# Design review: a minibinder for a bacterial pleckstrin homology domain

A phenylalanine on a helix of the target, a bacterial Pleckstrin homology domain-containing protein, marked the spot where a helix and a strand of this 94-residue minibinder converged. All structures here were predicted, and every outcome rests on the model's computed score for the interface, not on measurement.

Target sequence: MGFFGKDNRGNENPFFKEFLLDGEEILCSFKGVRDELVFTPSRIIMMNAQGLTGKKKEFRFFQYSKINSYAIQNSGTFDLDSEIKLVIGSVEYEFGLGKGVDVISIGKLMSGLIQ

Starting binder sequence: ERRVVVRRRVLASAAQAELLAPFRAETEGPLRRLAERAAREGYRLAVRGYLEAPGVERMVILATPLGEEVDEEEWEPEPNYIEEEYIPEDLAAQ

The predicted pose of the binder on its target:
């Protein structure tokens, strides 16, 4: 789905600001080479830049209220990447997380937002 | 300030179009503002909205330089979408 190796809060692509609801804030955000992942109080927004020139942007909006289950897989060995899995309806989504991402804090955040 | 007009195509079943409509209505304002900024930078936007699963909306935005045609090869062939082209008003008056 995407790989997010770097904390990006405060440096988000301007496109995200256009899609935030009135009063919606970014709680945390992460960046990969062509990808951005944003957590808000009500949803997760993922952007992927696509095409040879990057002029195609793809956005997915995942509402917490529609997530059936989620899992956070921490690495079983040092310096390996971690992973978030979401199950929504019959579809499973996976986000790769680099070792520089605080996956435990994300897990705590999601625990509080997904009821 | 460069205003845009929207040309909409529905390439989805009636059922899928009804499920997508609230999402497209919610995003039209933001997309119009984004398209006006893009036009000032020399681009027009085409947008396809999809319902990938209940509770998962997917939106694909393609920026094309003004005066050029949309590269249809940039779009993956997928059924069941609503497409909106945001065209600068002065160019749409042709």
């Amino acid at each position: 789905m995407g790989f997010f190796g770097k904390d990006n809060r405060g440096n988000e692509n301007p496109f995200f600001k256009e899609f935030l609801l009135d009063g919606e804030e970014i709680l945390c955000s992460f960046k990969g080479v062509r990808d951005e992942l944003v957590f808000t109080p009500s949803r997760i927004i993922m952007m992927n830049a696509q095409g040879l020139t990057g002029k195609k942007k793809e956005f997915r909006f995942f509402q917490y209220s529609k997530i059936n289950s989620y899992a956070i897989q921490n690495s079983g060995t040092f310096d390996l990447d971690s992973e978030i899995k979401l199950v929504i309806g019959s579809v499973e989504y996976e986000f790769g997380l680099g070792k520089g991402v605080d996956v435990i804090s994300i897990g705590k955040l999601m625990s509080g937002l997904i009821q | 300030e460069r205003r845009v007009v929207v040309r909409r195509r529905v390439l989805a079943s009636a059922a899928q179009a009804e499920l997508l409509a609230p999402f497209r209505a919610e995003t039209e304002g933001p997309l119009r503002r984004l398209a006006e900024r893009a036009a000032r930078e020399g681009y027009r936007l085409a947008v396809r909205g999809y319902l990938e699963a209940p509770g998962v909306e997917r939106m694909v935005i393609l920026a094309t330089p003004l005066g050029e045609e949309v590269d249809e090869e940039e779009w993956e062939p997928e059924p069941n979408y609503i497409e909106e082209e945001y065209i600068p008003e002065d160019l749409a008056a042709q």

That phenylalanine, target F19, lay against the binder's first helix, as did target F15, E18 and L21. The binder's third strand ran antiparallel to a target strand, with backbone hydrogen bonds joining binder E57, M59, I61 and A63 to target F61, F59, K57 and K55, respectively. Each round made one change to the parent sequence, meaning the best binder up to that point.

## Round 1: P54G

P54G, in a binder loop, was far inferior by the score and was discarded. The proline had only grazed target K66 and I88; glycine made no lasting contact, and the binder adopted a different pose. Such faint contacts hardly explain the loss. Proline restricts the backbone while glycine frees it, so this loop may help position the pairing strand that follows.

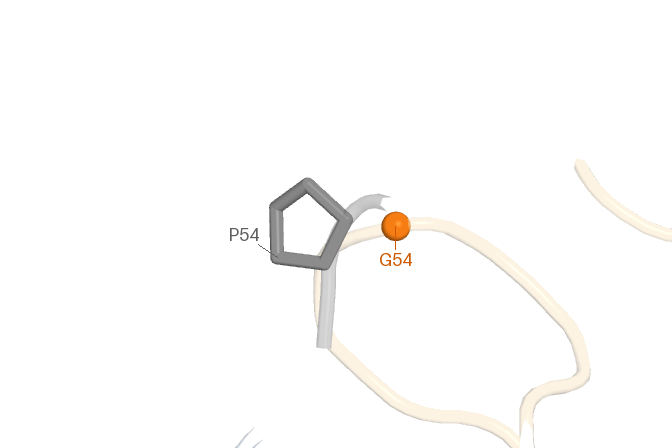
P54G, with the old binder laid onto the new pose, the old side chain gray and the new residue orange; target residues, blue in close-ups, are too distant to appear here. These views use one predicted model apiece and draw its polar contacts as dashes; the text counts only contacts that most of the models share.

## Round 2: E52I

Predicted binding was reduced by E52I, in the binder's second strand. The glutamate had rested against target R60 and Y93, forming a salt bridge with the arginine and a hydrogen bond with the tyrosine. Isoleucine's side chain can form neither and merely brushed Y93, which probably explains the decline. The parent sequence stayed as it was.

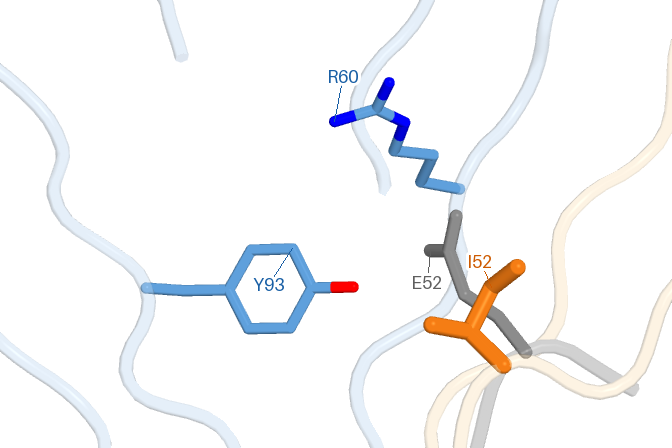
E52I beside target R60 and Y93.

## Round 3: E57F

E57F, in the binder's third strand, was superior by the score and entered the parent sequence. The backbone hydrogen bond to target F61 remained, and the new ring also lay against that residue. A nonpolar neighbour plausibly suited the target's aromatic ring better than a carboxylate had. The gain came despite the loss of a salt bridge between binder R33 and target E18.

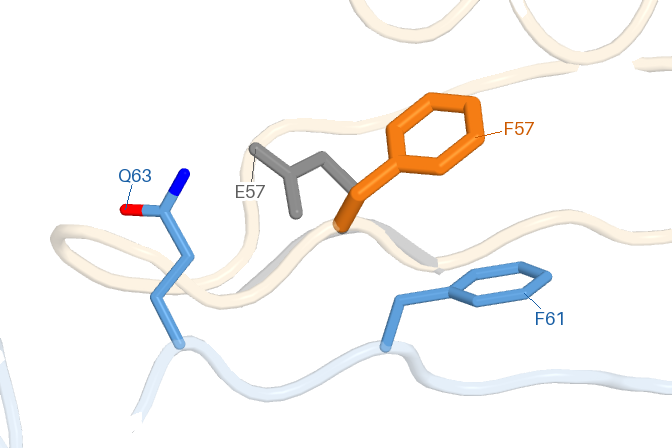
E57F with target F61 and Q63.

## Round 4: E52S

The second-strand change E52S was predicted to be damaging and was not kept. Serine is polar but short and uncharged: it lost the salt bridge to target R60 and the hydrogen bond to target Y93, which it scarcely reached. Polar links regained elsewhere, from binder R33 to target E18 and binder Y43 to target K55, did not compensate.

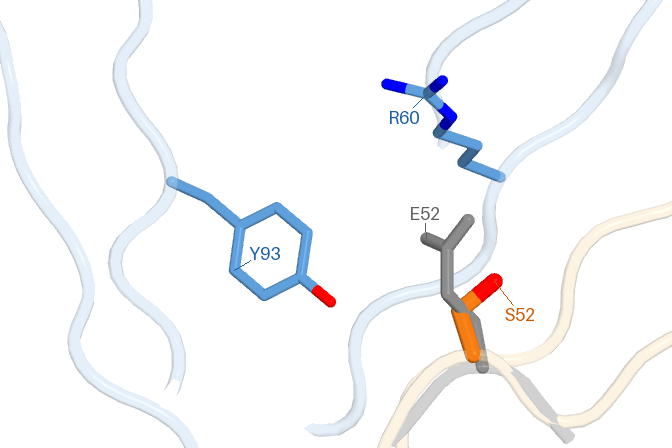
E52S near target R60 and Y93.

## Round 5: I87V

With I87V, in the binder's fourth strand, predicted binding was essentially unchanged, and the parent sequence stood. Neither residue held a persistent contact with the target. Both are branched side chains well suited to strands, so trimming one carbon probably disturbed little.

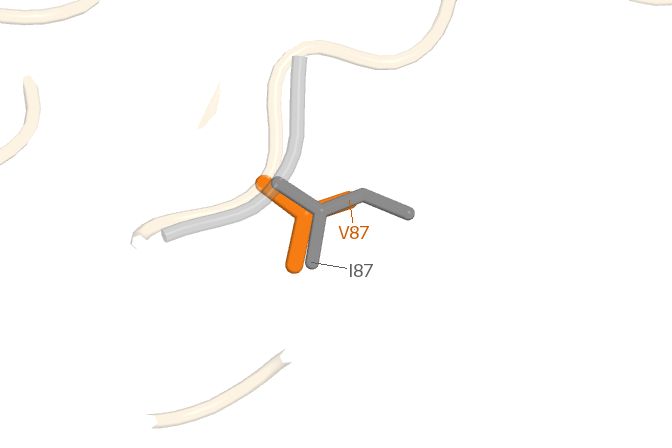
I87V, with no target residue near enough to be drawn.

## Round 6: A53N

A53N, in the binder's second strand, was predicted to be tolerated but brought no advantage and was not adopted. Alanine had lightly touched target I88, V91 and Y93. Asparagine sat more firmly against I88 and hydrogen-bonded to Y93. The cost of taking an amide out of water may have offset the new bond.

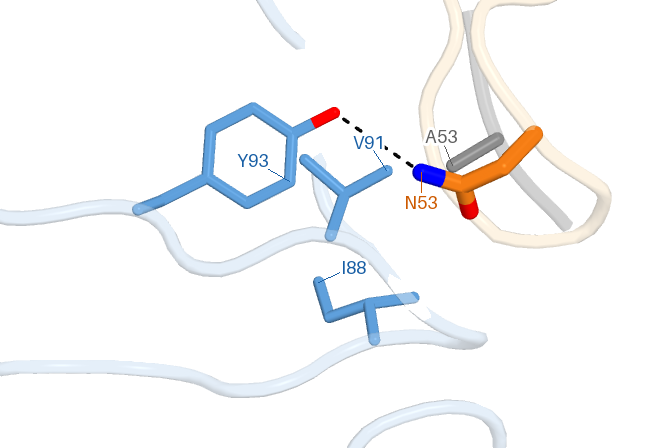
A53N among target I88, V91 and Y93.

## Round 7: E52M

E52M was inferior by the score, so the binder's second strand kept its glutamate. Methionine is long and flexible, yet it lost target R60 and made only glancing contact with target Y93. Salt bridges gained between binder R33 and target E18, and between binder E76 and target K56, did not rescue it. Together with isoleucine and serine, this suggested that the position depended on the carboxylate.

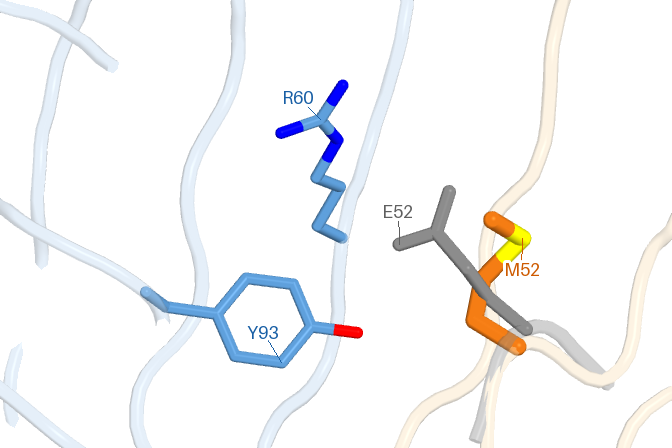
E52M alongside target R60 and Y93.

## Round 8: L31A

Predicted binding held roughly steady after L31A, in the binder's first helix, and leucine was retained. Alanine still touched target F19, as leucine had, and binder I61 now met that ring too, among other added contacts. Neighbouring side chains may have made up for the missing bulk.

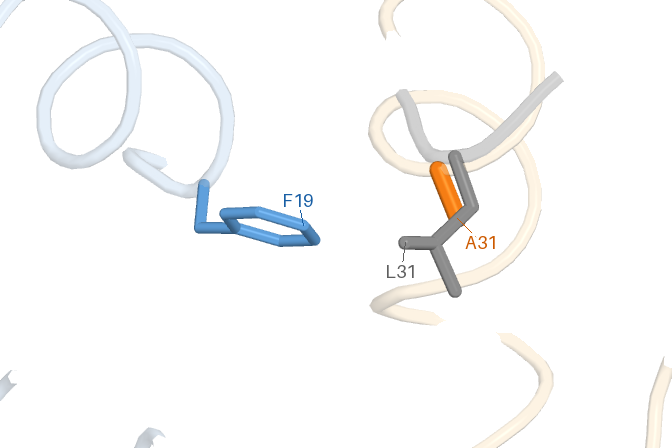
L31A next to target F19.

## Round 9: F57L

F57L, in the third strand, was about level with the parent sequence by the score, so phenylalanine stayed. Leucine preserved both the backbone hydrogen bond and the close contact with target F61. The earlier gain at this position therefore seemed to reflect replacing a charge with a hydrophobic side chain, with no special need for a ring.

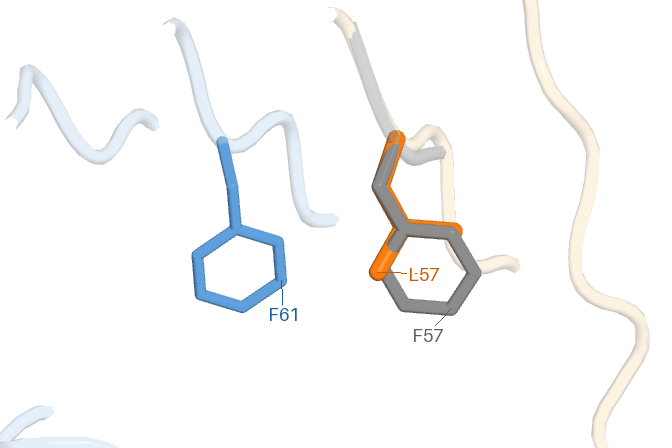
F57L beside target F61.

## Round 10: L34Y

Predicted binding was improved by L34Y, in the binder's first helix, and the change was carried forward. Tyrosine leaned on target F15, as leucine had. Elsewhere, binder T27 came against target F61, and binder A53 against target V91. The broader aromatic surface may have suited F15 or subtly reseated the binder, but the contacts did not distinguish these explanations.

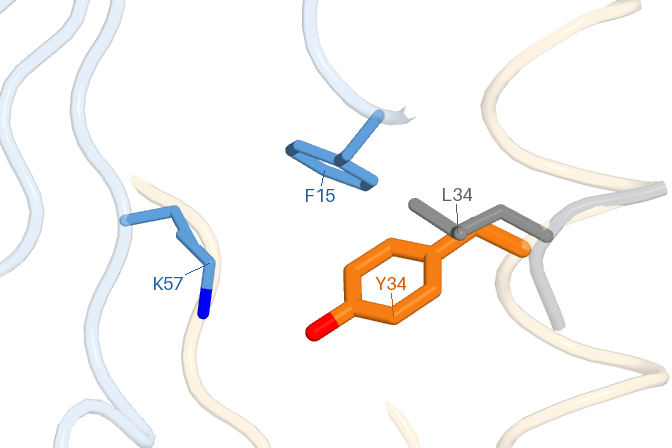
L34Y with target F15 and K57.

## Round 11: P54E

The loop change P54E was predicted to be tolerated, without displacing the parent sequence. Where proline had skimmed target K66 and I88, glutamate settled against K66 in a salt bridge, and binder Y34 gained a hydrogen bond to target K57. Proline was thus not essential. Glycine's unusual flexibility may have been the earlier problem, or the new bonds may have repaid some lost rigidity.

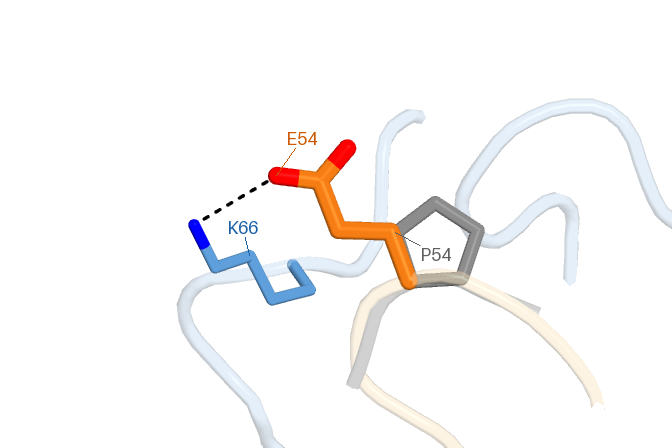
P54E near target K66.

## Round 12: P79E

P79E, in another binder loop, left predicted binding about the same and was set aside. Neither proline nor glutamate engaged the target consistently, so the added charge apparently had no partner there.

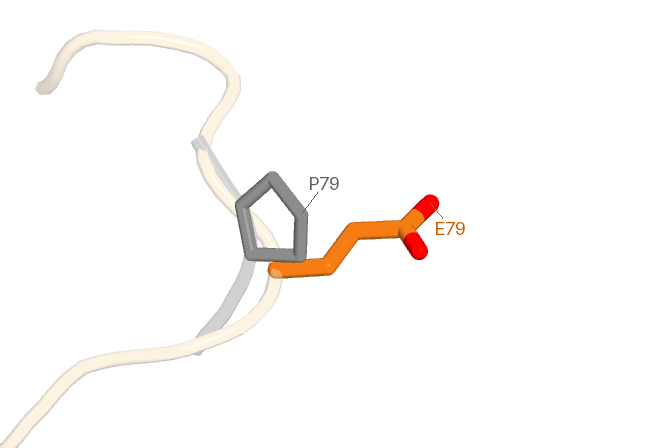
P79E, with the target too far away for any residue to be shown.

## Round 13: P30E

P30E, in the binder's first helix, was predicted to be severely damaging and was rejected. Glutamate still met target E18 and F19, as proline had, but contacts from binder F23 to target Q63 and from binder T27 to target F61 disappeared. A negative charge was probably a poor match for an acidic residue and a nonpolar ring. Removing proline may also have altered how the helix sat.

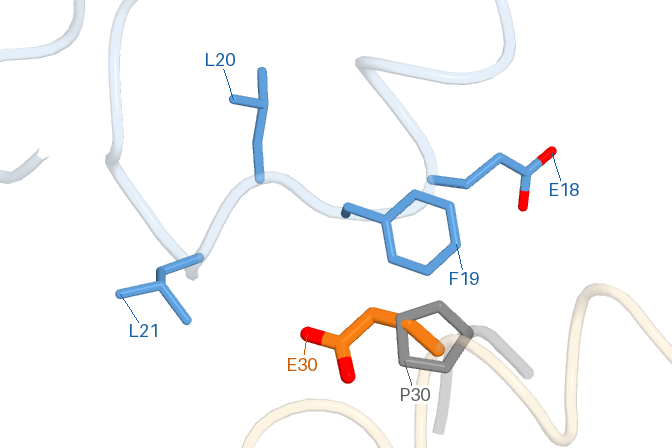
P30E with target E18, F19, L20 and L21.

## Round 14: E76D

By the score, the loop change E76D was neither superior nor inferior, and glutamate remained. Both acids lay near the similarly charged target E58, so shortening the side chain presumably left any repulsion in place. Binder R58 lost its close packing with target E58 at no evident cost.

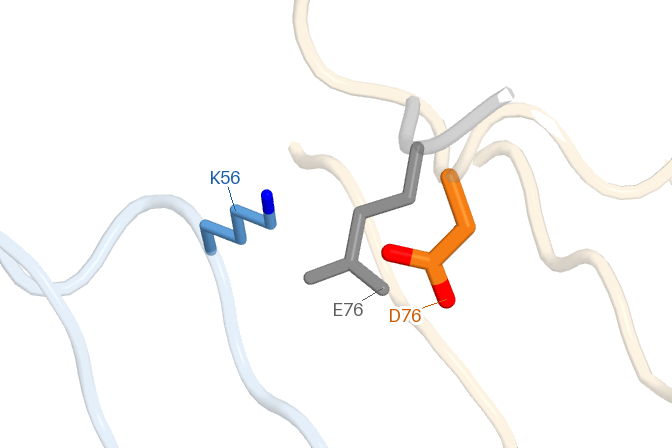
E76D and target K56.

## Round 15: A63V

A63V, in the binder's third strand, was predicted to be neutral and was not taken up. Like alanine, valine rested against target K55 and shared a backbone hydrogen bond with it, although binder Y43 lost contact with that lysine. The backbone pairing probably mattered more than the choice between these small side chains.

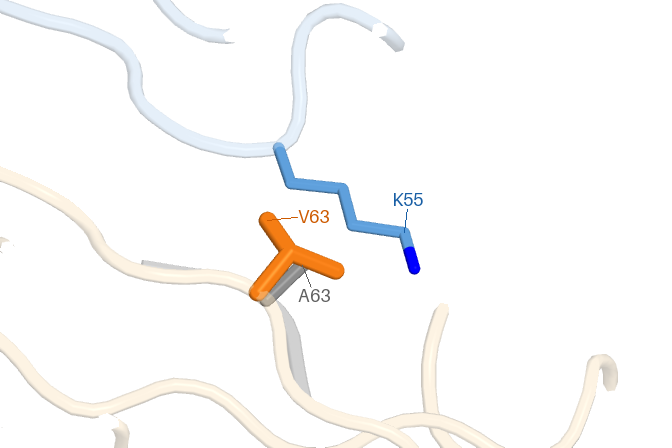
A63V next to target K55.

## Round 16: I61Y

I61Y, in the third strand, reduced predicted binding and was dropped. Tyrosine kept isoleucine's backbone hydrogen bond to target K57 and its contact with target F59, and additionally pressed against K57. However, binder T27 parted from target F61, and binder R58 no longer nestled against target E58. The larger ring may have wedged neighbouring parts of the interface apart.

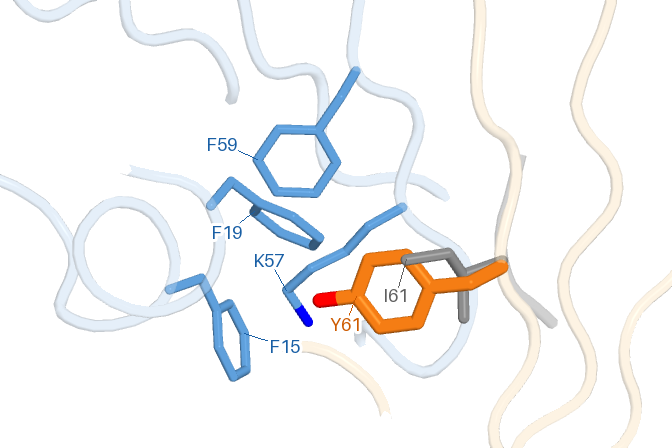
I61Y among target F15, F19, K57 and F59.

## Round 17: I61W

I61W, at the same strand position, was inferior by the score, and isoleucine stayed. Tryptophan preserved the backbone bond and spread beyond target F59 onto F15, F19 and K57. Meanwhile binder T27 shifted from target F61 to F19, and binder Y43 and A63 lost their packing against target K55. As with tyrosine, extra bulk seemed to add local contact at the expense of the wider fit.

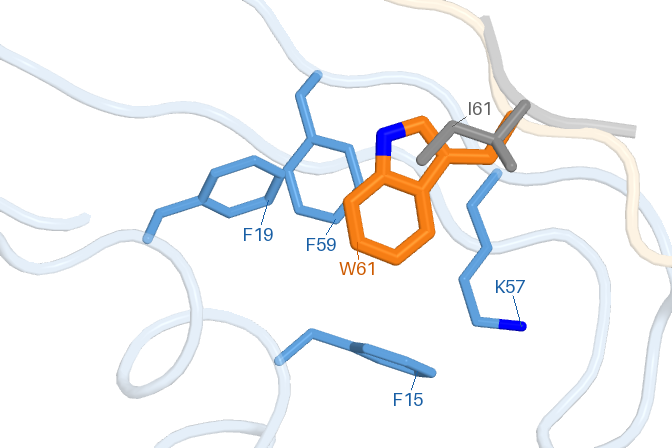
I61W with target F15, F19, K57 and F59.

## The resulting design

The best design combined E57F and L34Y. It was superior to the start by the score, and its interface was predicted with confidence.

Final binder sequence: ERRVVVRRRVLASAAQAELLAPFRAETEGPLRRYAERAAREGYRLAVRGYLEAPGVFRMVILATPLGEEVDEEEWEPEPNYIEEEYIPEDLAAQ

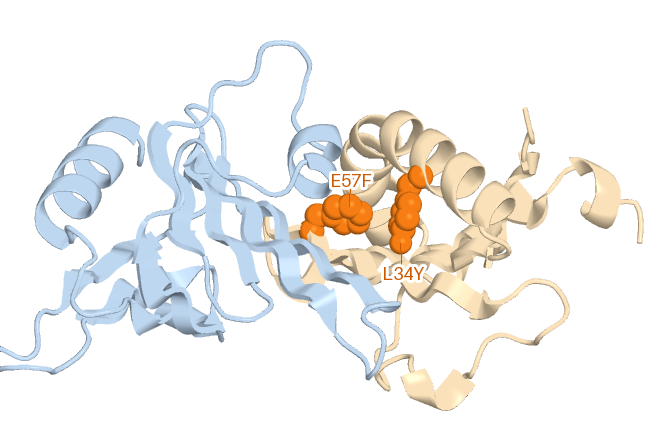
The whole final complex, with the target pale blue, the binder pale orange and the changed binder side chains, Y34 and F57, as orange spheres.

## What the predictions favored

The favored designs paired a binder strand with the target backbone from K55 to F61 and covered the nearby aromatic residues. Binder V56 met target F62, I88 and Y93, while binder M59 met target F19, F59 and F61, although neither position was varied. Binder position 57 did best with a hydrophobic side chain, phenylalanine or leucine, against target F61. Binder position 61 preferred isoleucine to large aromatics, and position 63 accepted alanine or valine.

On the binder's helix, the predictions favored tyrosine over leucine at position 34, facing target F15, and proline at position 30, against target E18 and F19. The clearest polar requirement was binder E52, whose carboxylate engaged both target R60 and Y93. Extra polar bonds from binder positions 53 and 54 brought no predicted benefit.

The changes to avoid in the binder were glycine at 54 and glutamate at 30, which caused the largest predicted losses, followed by removal of the carboxylate at 52 and tyrosine or tryptophan at 61.